# A minibinder against a goatgrass zinc-binding domain protein

The target is a reverse transcriptase zinc-binding domain-containing protein from Aegilops tauschii subsp. strangulata, or possibly one domain of it. Its binding site is mostly helical, with tryptophans and aliphatic side chains lying among charged residues.

Target sequence: CLLCDQAKETIQHLLLACPFARQTWHTILDWLRMPIQAPDQEPTVMEWWLRAKEHMPLTHRKALDSIALLVPWMIWKHRNACVFDNAMPSIDSLVDRIKDEARCWAKAGAQGLRVVLPTSWDVH

Starting sequence of the 64-residue binder: MSKIERLAQDLLDVKERGLRTGDSARTEAELEAVMEQVVDNPDFTDDDVALDMNTIFSVMEQLP

A model of the two together, with the target as the first chain:
Amino acid sequence: CLLCDQAKETIQHLLLACPFARQTWHTILDWLRMPIQAPDQEPTVMEWWLRAKEHMPLTHRKALDSIALLVPWMIWKHRNACVFDNAMPSIDSLVDRIKDEARCWAKAGAQGLRVVLPTSWDVH
Amino acid sequence: MSKIERLAQDLLDVKERGLRTGDSARTEAELEAVMEQVVDNPDFTDDDVALDMNTIFSVMEQLP
Repeated sequence: CLLCDQAKETIQHLLLACPFARQTWHTILDWLRMPIQAPDQEPTVMEWWLRAKEHMPLTHRKALDSIALLVPWMIWKHRNACVFDNAMPSIDSLVDRIKDEARCWAKAGAQGLRVVLPTSWDVH
Repeated sequence: MSKIERLAQDLLDVKERGLRTGDSARTEAELEAVMEQVVDNPDFTDDDVALDMNTIFSVMEQLP
């Protein structure tokens, strides 16, 4: 895996098990103050998402839907930049782009994200 | 055809086109457009989201 250099790239590794992905999940969930843990032992993002929703307040459930699609999507795009455009892996860059994209999704109508996003005093 | 079935078909079409052409950049852009429809649609149920997740992650797994 180009992101971590520690294992073969599978979709399960890339999105869940990879140390790069796990740090990304942890950082974003903390940023949004989501009361859940990053994926740990789940075999798929879907299984993590289903279990996480069971423990979420209703006000956060739609945000979780958005994040469960957005974070894996952005990890995959970052991986593509590293594979095809010779970009260097960067958790800080990926996190900044996820934050920017989450704000864009909220402006475009992702109402759940609008509820949980930090206020506009964010520097990005 | 329901919205769920239409979006699922669009995702499968993106996957087929991407595998046939090998154009990773176009495929990424097409996936992004479909994903925006998922997050922009407040009427989507948990089942709608789950179906779209399965298809999107399958595309990611099968593309180079």

All structures and outcomes here come from computational predictions of the interface, and none has been measured. Each trial mutates the parent sequence, meaning the best design up to that point. The binder faces the target mainly with helices 2 and 3.

## The start of helix 3 and the end of helix 2

What does Asp46Tyr do at the start of helix 3? The binder's Asp46 forms a salt bridge with target Lys53 and lies near the like-charged target Asp65. The variant is predicted to bind far more weakly and cannot be placed reliably on the target. Losing the salt bridge may matter, as may the ring's bulk.

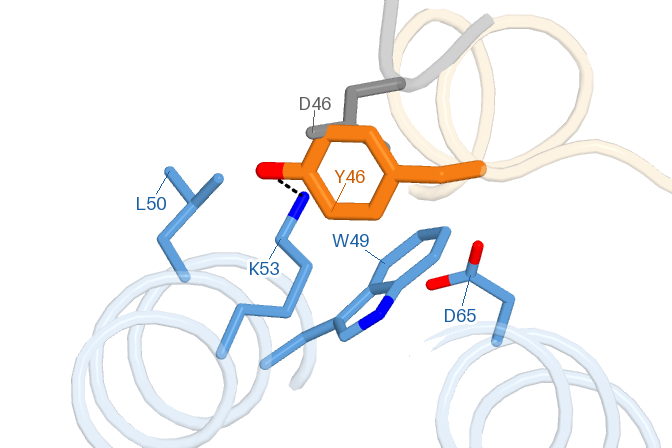
Asp46Tyr, with the old side chain in gray, the new one in orange, and target Trp49, Lys53 and Asp65 in blue. These views use one predicted model apiece and draw its polar contacts as dashes; the text counts only contacts that most of the models share.

How does Asp40Thr fare at the end of helix 2? The aspartate only grazes the target loop of Ala108, Gly109 and Ala110. This mutation is predicted to be helpful and enters the parent sequence. Threonine rests against Ala108 and Gly109, while binder Val39 gains contact with target Ser66. A neutral side chain with a methyl group probably suits this uncharged loop better than a carboxylate.

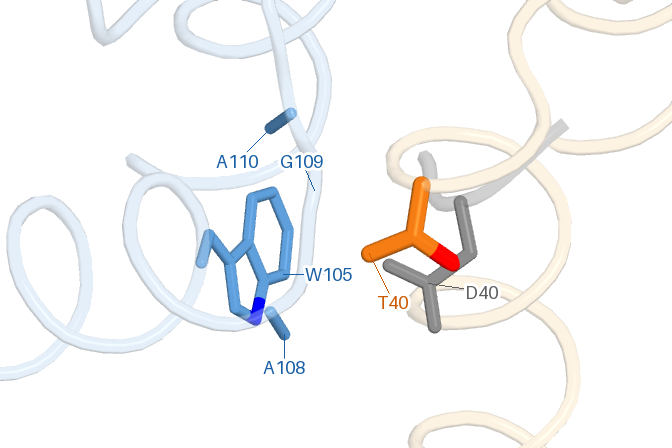
Asp40Thr beside target Trp105, Ala108, Gly109 and Ala110.

What happens when Val39Tyr and Ile56Ala come together? Val39, in helix 2, lies against target Ser66 and Trp105, while Ile56, in helix 3, skims target Leu69 and Trp73. The result is expected to be a much weaker binder, with no dependable bound arrangement. Tyrosine may be too large for the valine's space, though the two effects cannot be separated.

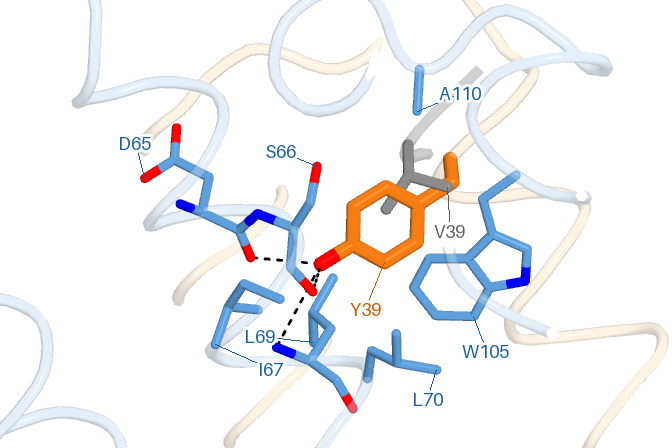
Val39Tyr among target Ser66, Leu69, Trp105 and Ala110.

## Along the face of helix 3

What is the effect of Met60Asn? Late in helix 3, the methionine touches target Ile11, Trp73 and Trp76. The mutation is predicted to be very harmful, and no trustworthy complex emerges. Short, polar asparagine is probably a poor substitute for a long, flexible side chain against these nonpolar surfaces.

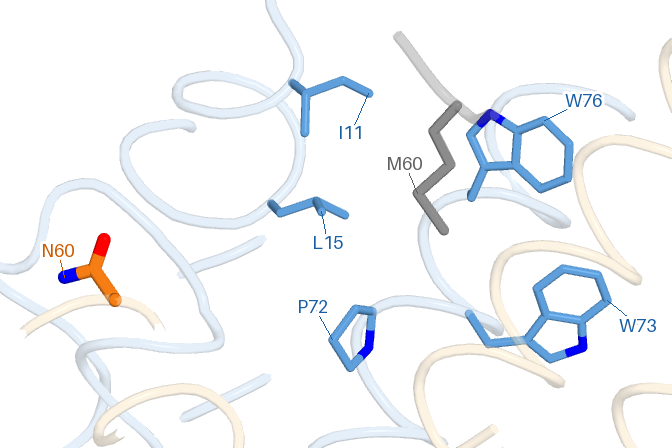
Met60Asn, laid onto the earlier design's pose, near target Ile11, Trp73 and Trp76.

How does Asn54Asp compare with the parent sequence? The asparagine makes only glancing contact with target Met46. Predicted binding is about the same, so asparagine stays. The aspartate does settle against Met46, but this position may be exposed enough for its charge to remain in water.

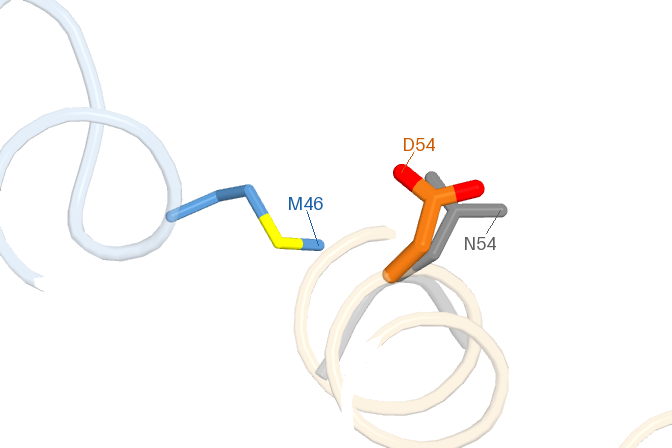
Asn54Asp next to target Met46.

What follows from pairing Val49Trp with Glu61Ile? Binder Val49 contacts target Trp49, Asp65 and Leu69, and binder Glu61 contacts target Ile11. This variant is predicted to bind more weakly and is set aside. Both new side chains keep the same partners and some packing is added elsewhere, but the backbone of binder Pro64 loses its hydrogen bond to target Arg79. A shift of the helix could explain this, though neither mutation can be singled out.

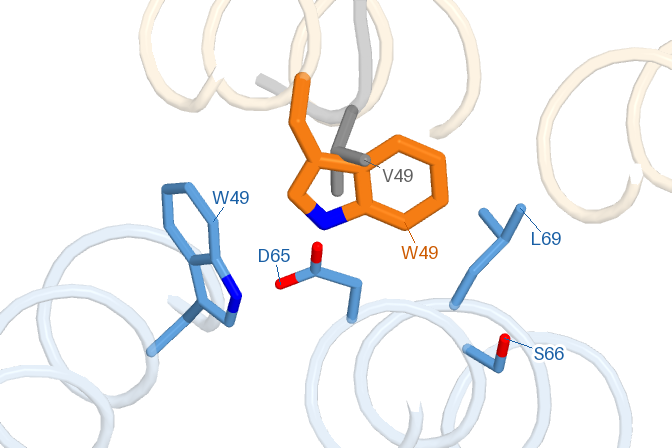
The binder's Val49Trp with target Trp49, Asp65 and Leu69.

What does Phe57Asp change? The binder's ring sits against target Leu15, Val45 and Pro72. A far weaker binder is expected, and its position on the target is uncertain. The likely reason is that aspartate both removes the ring's packing and brings a charge into a hydrophobic patch.

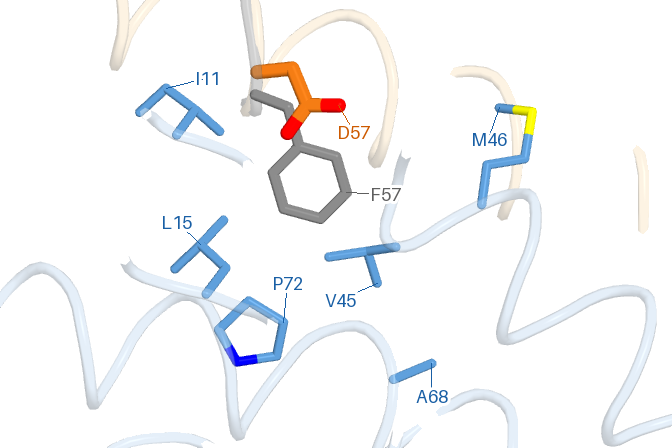
Phe57Asp facing target Leu15, Val45 and Pro72.

## Side chains around target Leu69

How does the interface respond to Met53Leu? This helix 3 methionine reaches target Met46, Trp49, Ala68 and Leu69. The mutation is predicted to be harmless, but brings no gain and is not kept. Leucine retains all those partners except Ala68, while binder Phe57 and Glu61 lose touch with target Pro72 and Ile11, respectively. Similar size and hydrophobicity appear to be enough here.

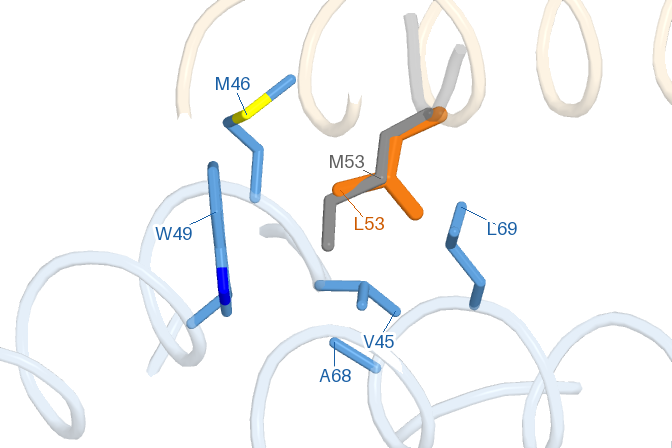
Met53Leu among target Met46, Trp49, Ala68 and Leu69.

What about Val39Ser, back in helix 2? The valine contacts target Ser66 and Trp105. With serine, the design is predicted to bind much more weakly, and the complex cannot be modelled reliably. Because this mutation comes alone, it suggests that the valine's nonpolar surface matters.

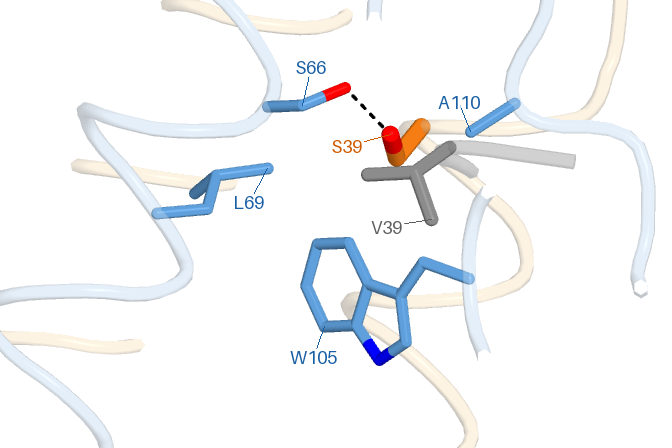
Val39Ser near target Ser66, Leu69, Trp105 and Ala110.

What does Met53Arg do? The parent's methionine still lies among target Met46, Trp49, Ala68 and Leu69. This change is predicted to be severely harmful, leaving no convincing bound structure. Since leucine is tolerated, the probable cost is burying a longer, charged side chain in nonpolar surroundings.

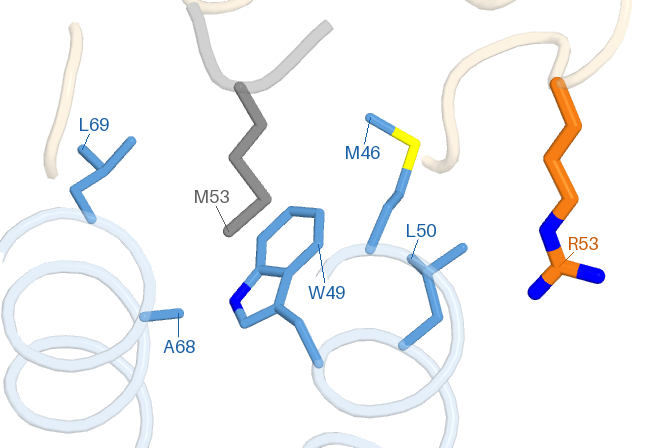
Met53Arg, laid onto the earlier design's pose, with target Met46, Trp49, Ala68 and Leu69.

## Helix 2 and the target's tryptophans

What comes of combining Ser24Arg and Glu36Leu? In the parent sequence, Ser24 has no consistent partner, while Glu36 touches target Trp105 close to the like-charged target Glu101. The variant is predicted to bind far more tightly, and both mutations are carried forward. Arg24 lies against target Asn80 and Phe84 and forms a salt bridge with target Asp85. Leu36 keeps the Trp105 contact without the charge. Binder Glu32 also trades its salt bridge with target Lys77 for a hydrogen bond to Trp105. The new charge pair and the relief of repulsion may both contribute, but neither mutation is tested alone.

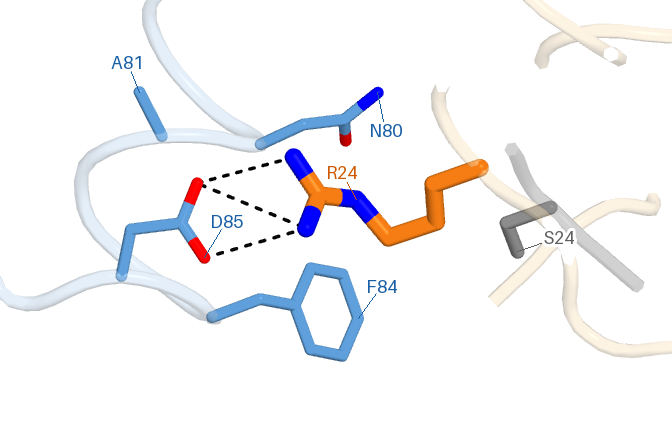
Ser24Arg beside target Asn80, Phe84 and Asp85.

How do Met35Phe and Asn41Tyr fare together? Met35, in helix 2, contacts target Leu69, Trp73 and Trp105, and the loop residue Asn41 brushes target Gln111. The pair is predicted to be very harmful. Phenylalanine keeps the methionine's partners and tyrosine finds no lasting one. Amid other shifts, binder Arg24 loses its salt bridge and binder Glu32 returns from target Trp105 to Lys77. A rigid ring might displace the helix, but the contacts do not establish which mutation is responsible.

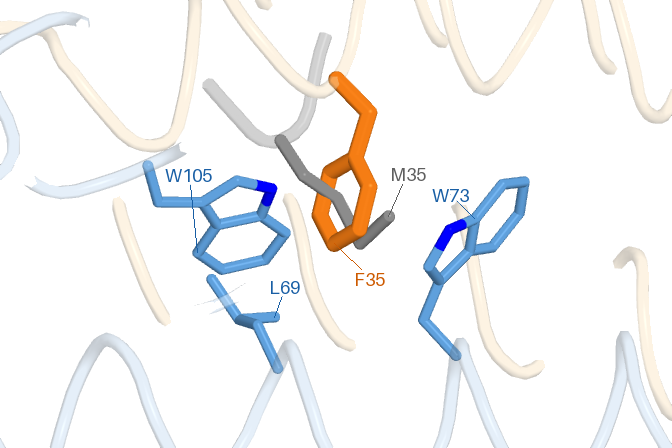
Met35Phe among target Leu69, Trp73 and Trp105.

What happens with Glu28Phe? The glutamate touches target Trp76 and Lys77 and hydrogen-bonds to target Asn80. Predicted binding hardly moves, and the parent sequence stands. The ring contacts all of these plus target Trp73, while binder Arg24 now hydrogen-bonds to Asn80. These gains may offset the loss of the glutamate's own hydrogen bond.

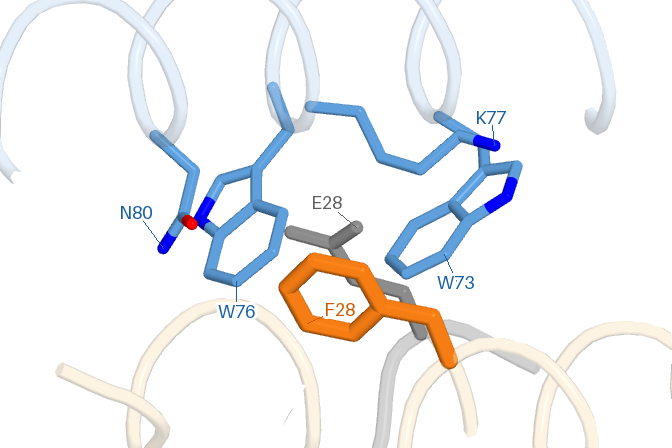
Glu28Phe with target Trp73, Trp76, Lys77 and Asn80.

What does Met60Gln do on the neighbouring helix 3? In the current parent, Met60 rests on target Trp73 and Trp76, with a backbone hydrogen bond to the latter. The variant is expected to be a far weaker binder. Glutamine keeps only the packing against Trp76, and binder Met35 loses contact with target Leu69. Glutamine is close to methionine in length, so polarity is the likely problem it shares with asparagine.

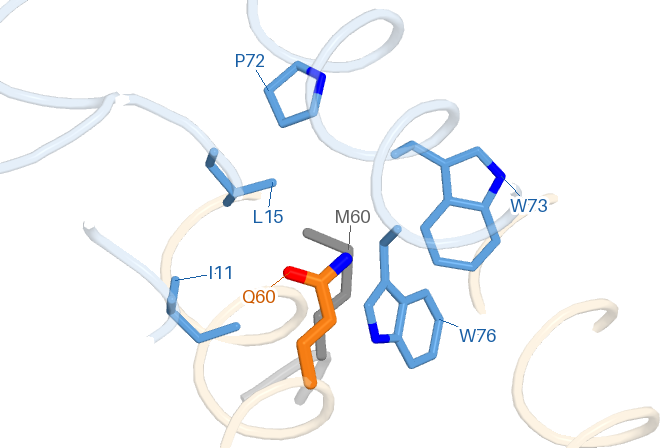
Met60Gln near target Pro72, Trp73 and Trp76.

## The margins of the hydrophobic face

What is the effect of Asp52Phe in helix 3? The aspartate has no regular contact with the target. This design is expected to be a stronger binder and becomes the parent sequence. Phenylalanine reaches target Leu69, and binder Glu32 regains its salt bridge with target Lys77. The ring probably extends the hydrophobic interface from a previously idle position.

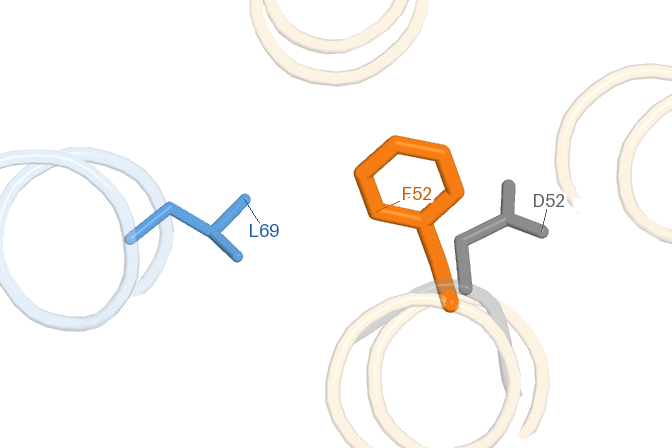
Asp52Phe next to target Leu69.

How does Ala50Glu compare? This helix 3 alanine touches target Trp49. The mutation is predicted to be roughly neutral and is not adopted. Glutamate keeps that contact and adds target Met46, perhaps laying its methylene groups on the surface while its charge stays in water.

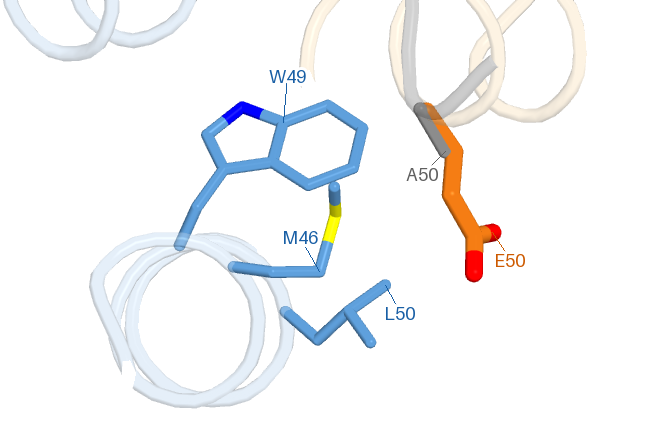
Ala50Glu beside target Met46, Trp49 and Leu50.

What does Glu28Gln change in helix 2? The glutamate now contacts target Trp73, Trp76 and Lys77 and hydrogen-bonds to target Asn80. Binding is predicted to be essentially unchanged, so glutamate remains. Glutamine preserves those interactions, although binder Glu32 loses its hydrogen bond to target Trp105. As with phenylalanine, the result suggests that position 28 does not need a charge.

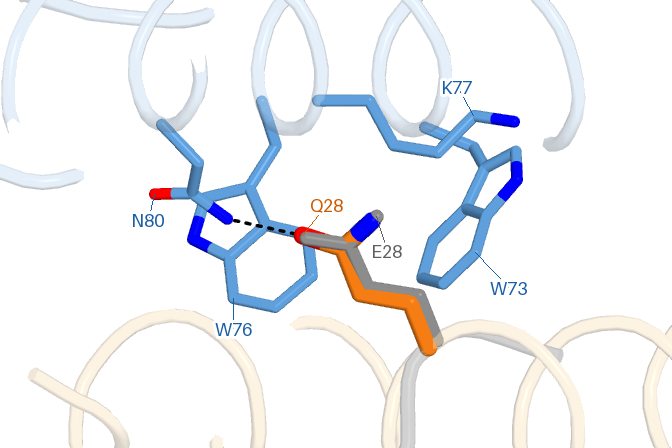
Glu28Gln with target Trp73, Trp76, Lys77 and Asn80.

## The whole interface

The best design carries Ser24Arg, Glu36Leu, Asp40Thr and Asp52Phe, and is predicted to bind far more tightly than the starting binder.

Final sequence: MSKIERLAQDLLDVKERGLRTGDRARTEAELEAVMLQVVTNPDFTDDDVALFMNTIFSVMEQLP

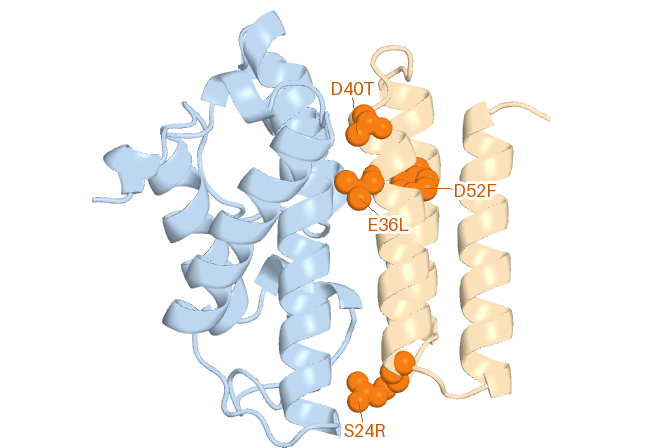
The final complex, with the target in pale blue, the binder in pale orange and side chains that differ from the start as orange spheres.

The predictions favor a closely fitted hydrophobic core. On the binder, that means a compact nonpolar residue at 39 against target Trp105, methionine or leucine at 53 by target Met46 and Trp49, phenylalanine at 57 against target Leu15, Val45 and Pro72, and methionine at 60 against target Trp73 and Trp76.

Around that core, they favor threonine at binder position 40 by the target's Gly109 loop and phenylalanine at 52 by target Leu69. Arginine at 24, facing target Asp85, is favored together with leucine at 36, away from a like-charge pairing with target Glu101. Binder Asp46 is worth keeping opposite target Lys53, whereas positions 28 and 50 accept the alternatives tried.

The clearest thing to avoid is a polar or charged side chain at binder position 39, 53, 57 or 60. Large aromatic residues at 35, 39 and 49 also accompany weaker predicted binding, though each is tested only alongside another mutation.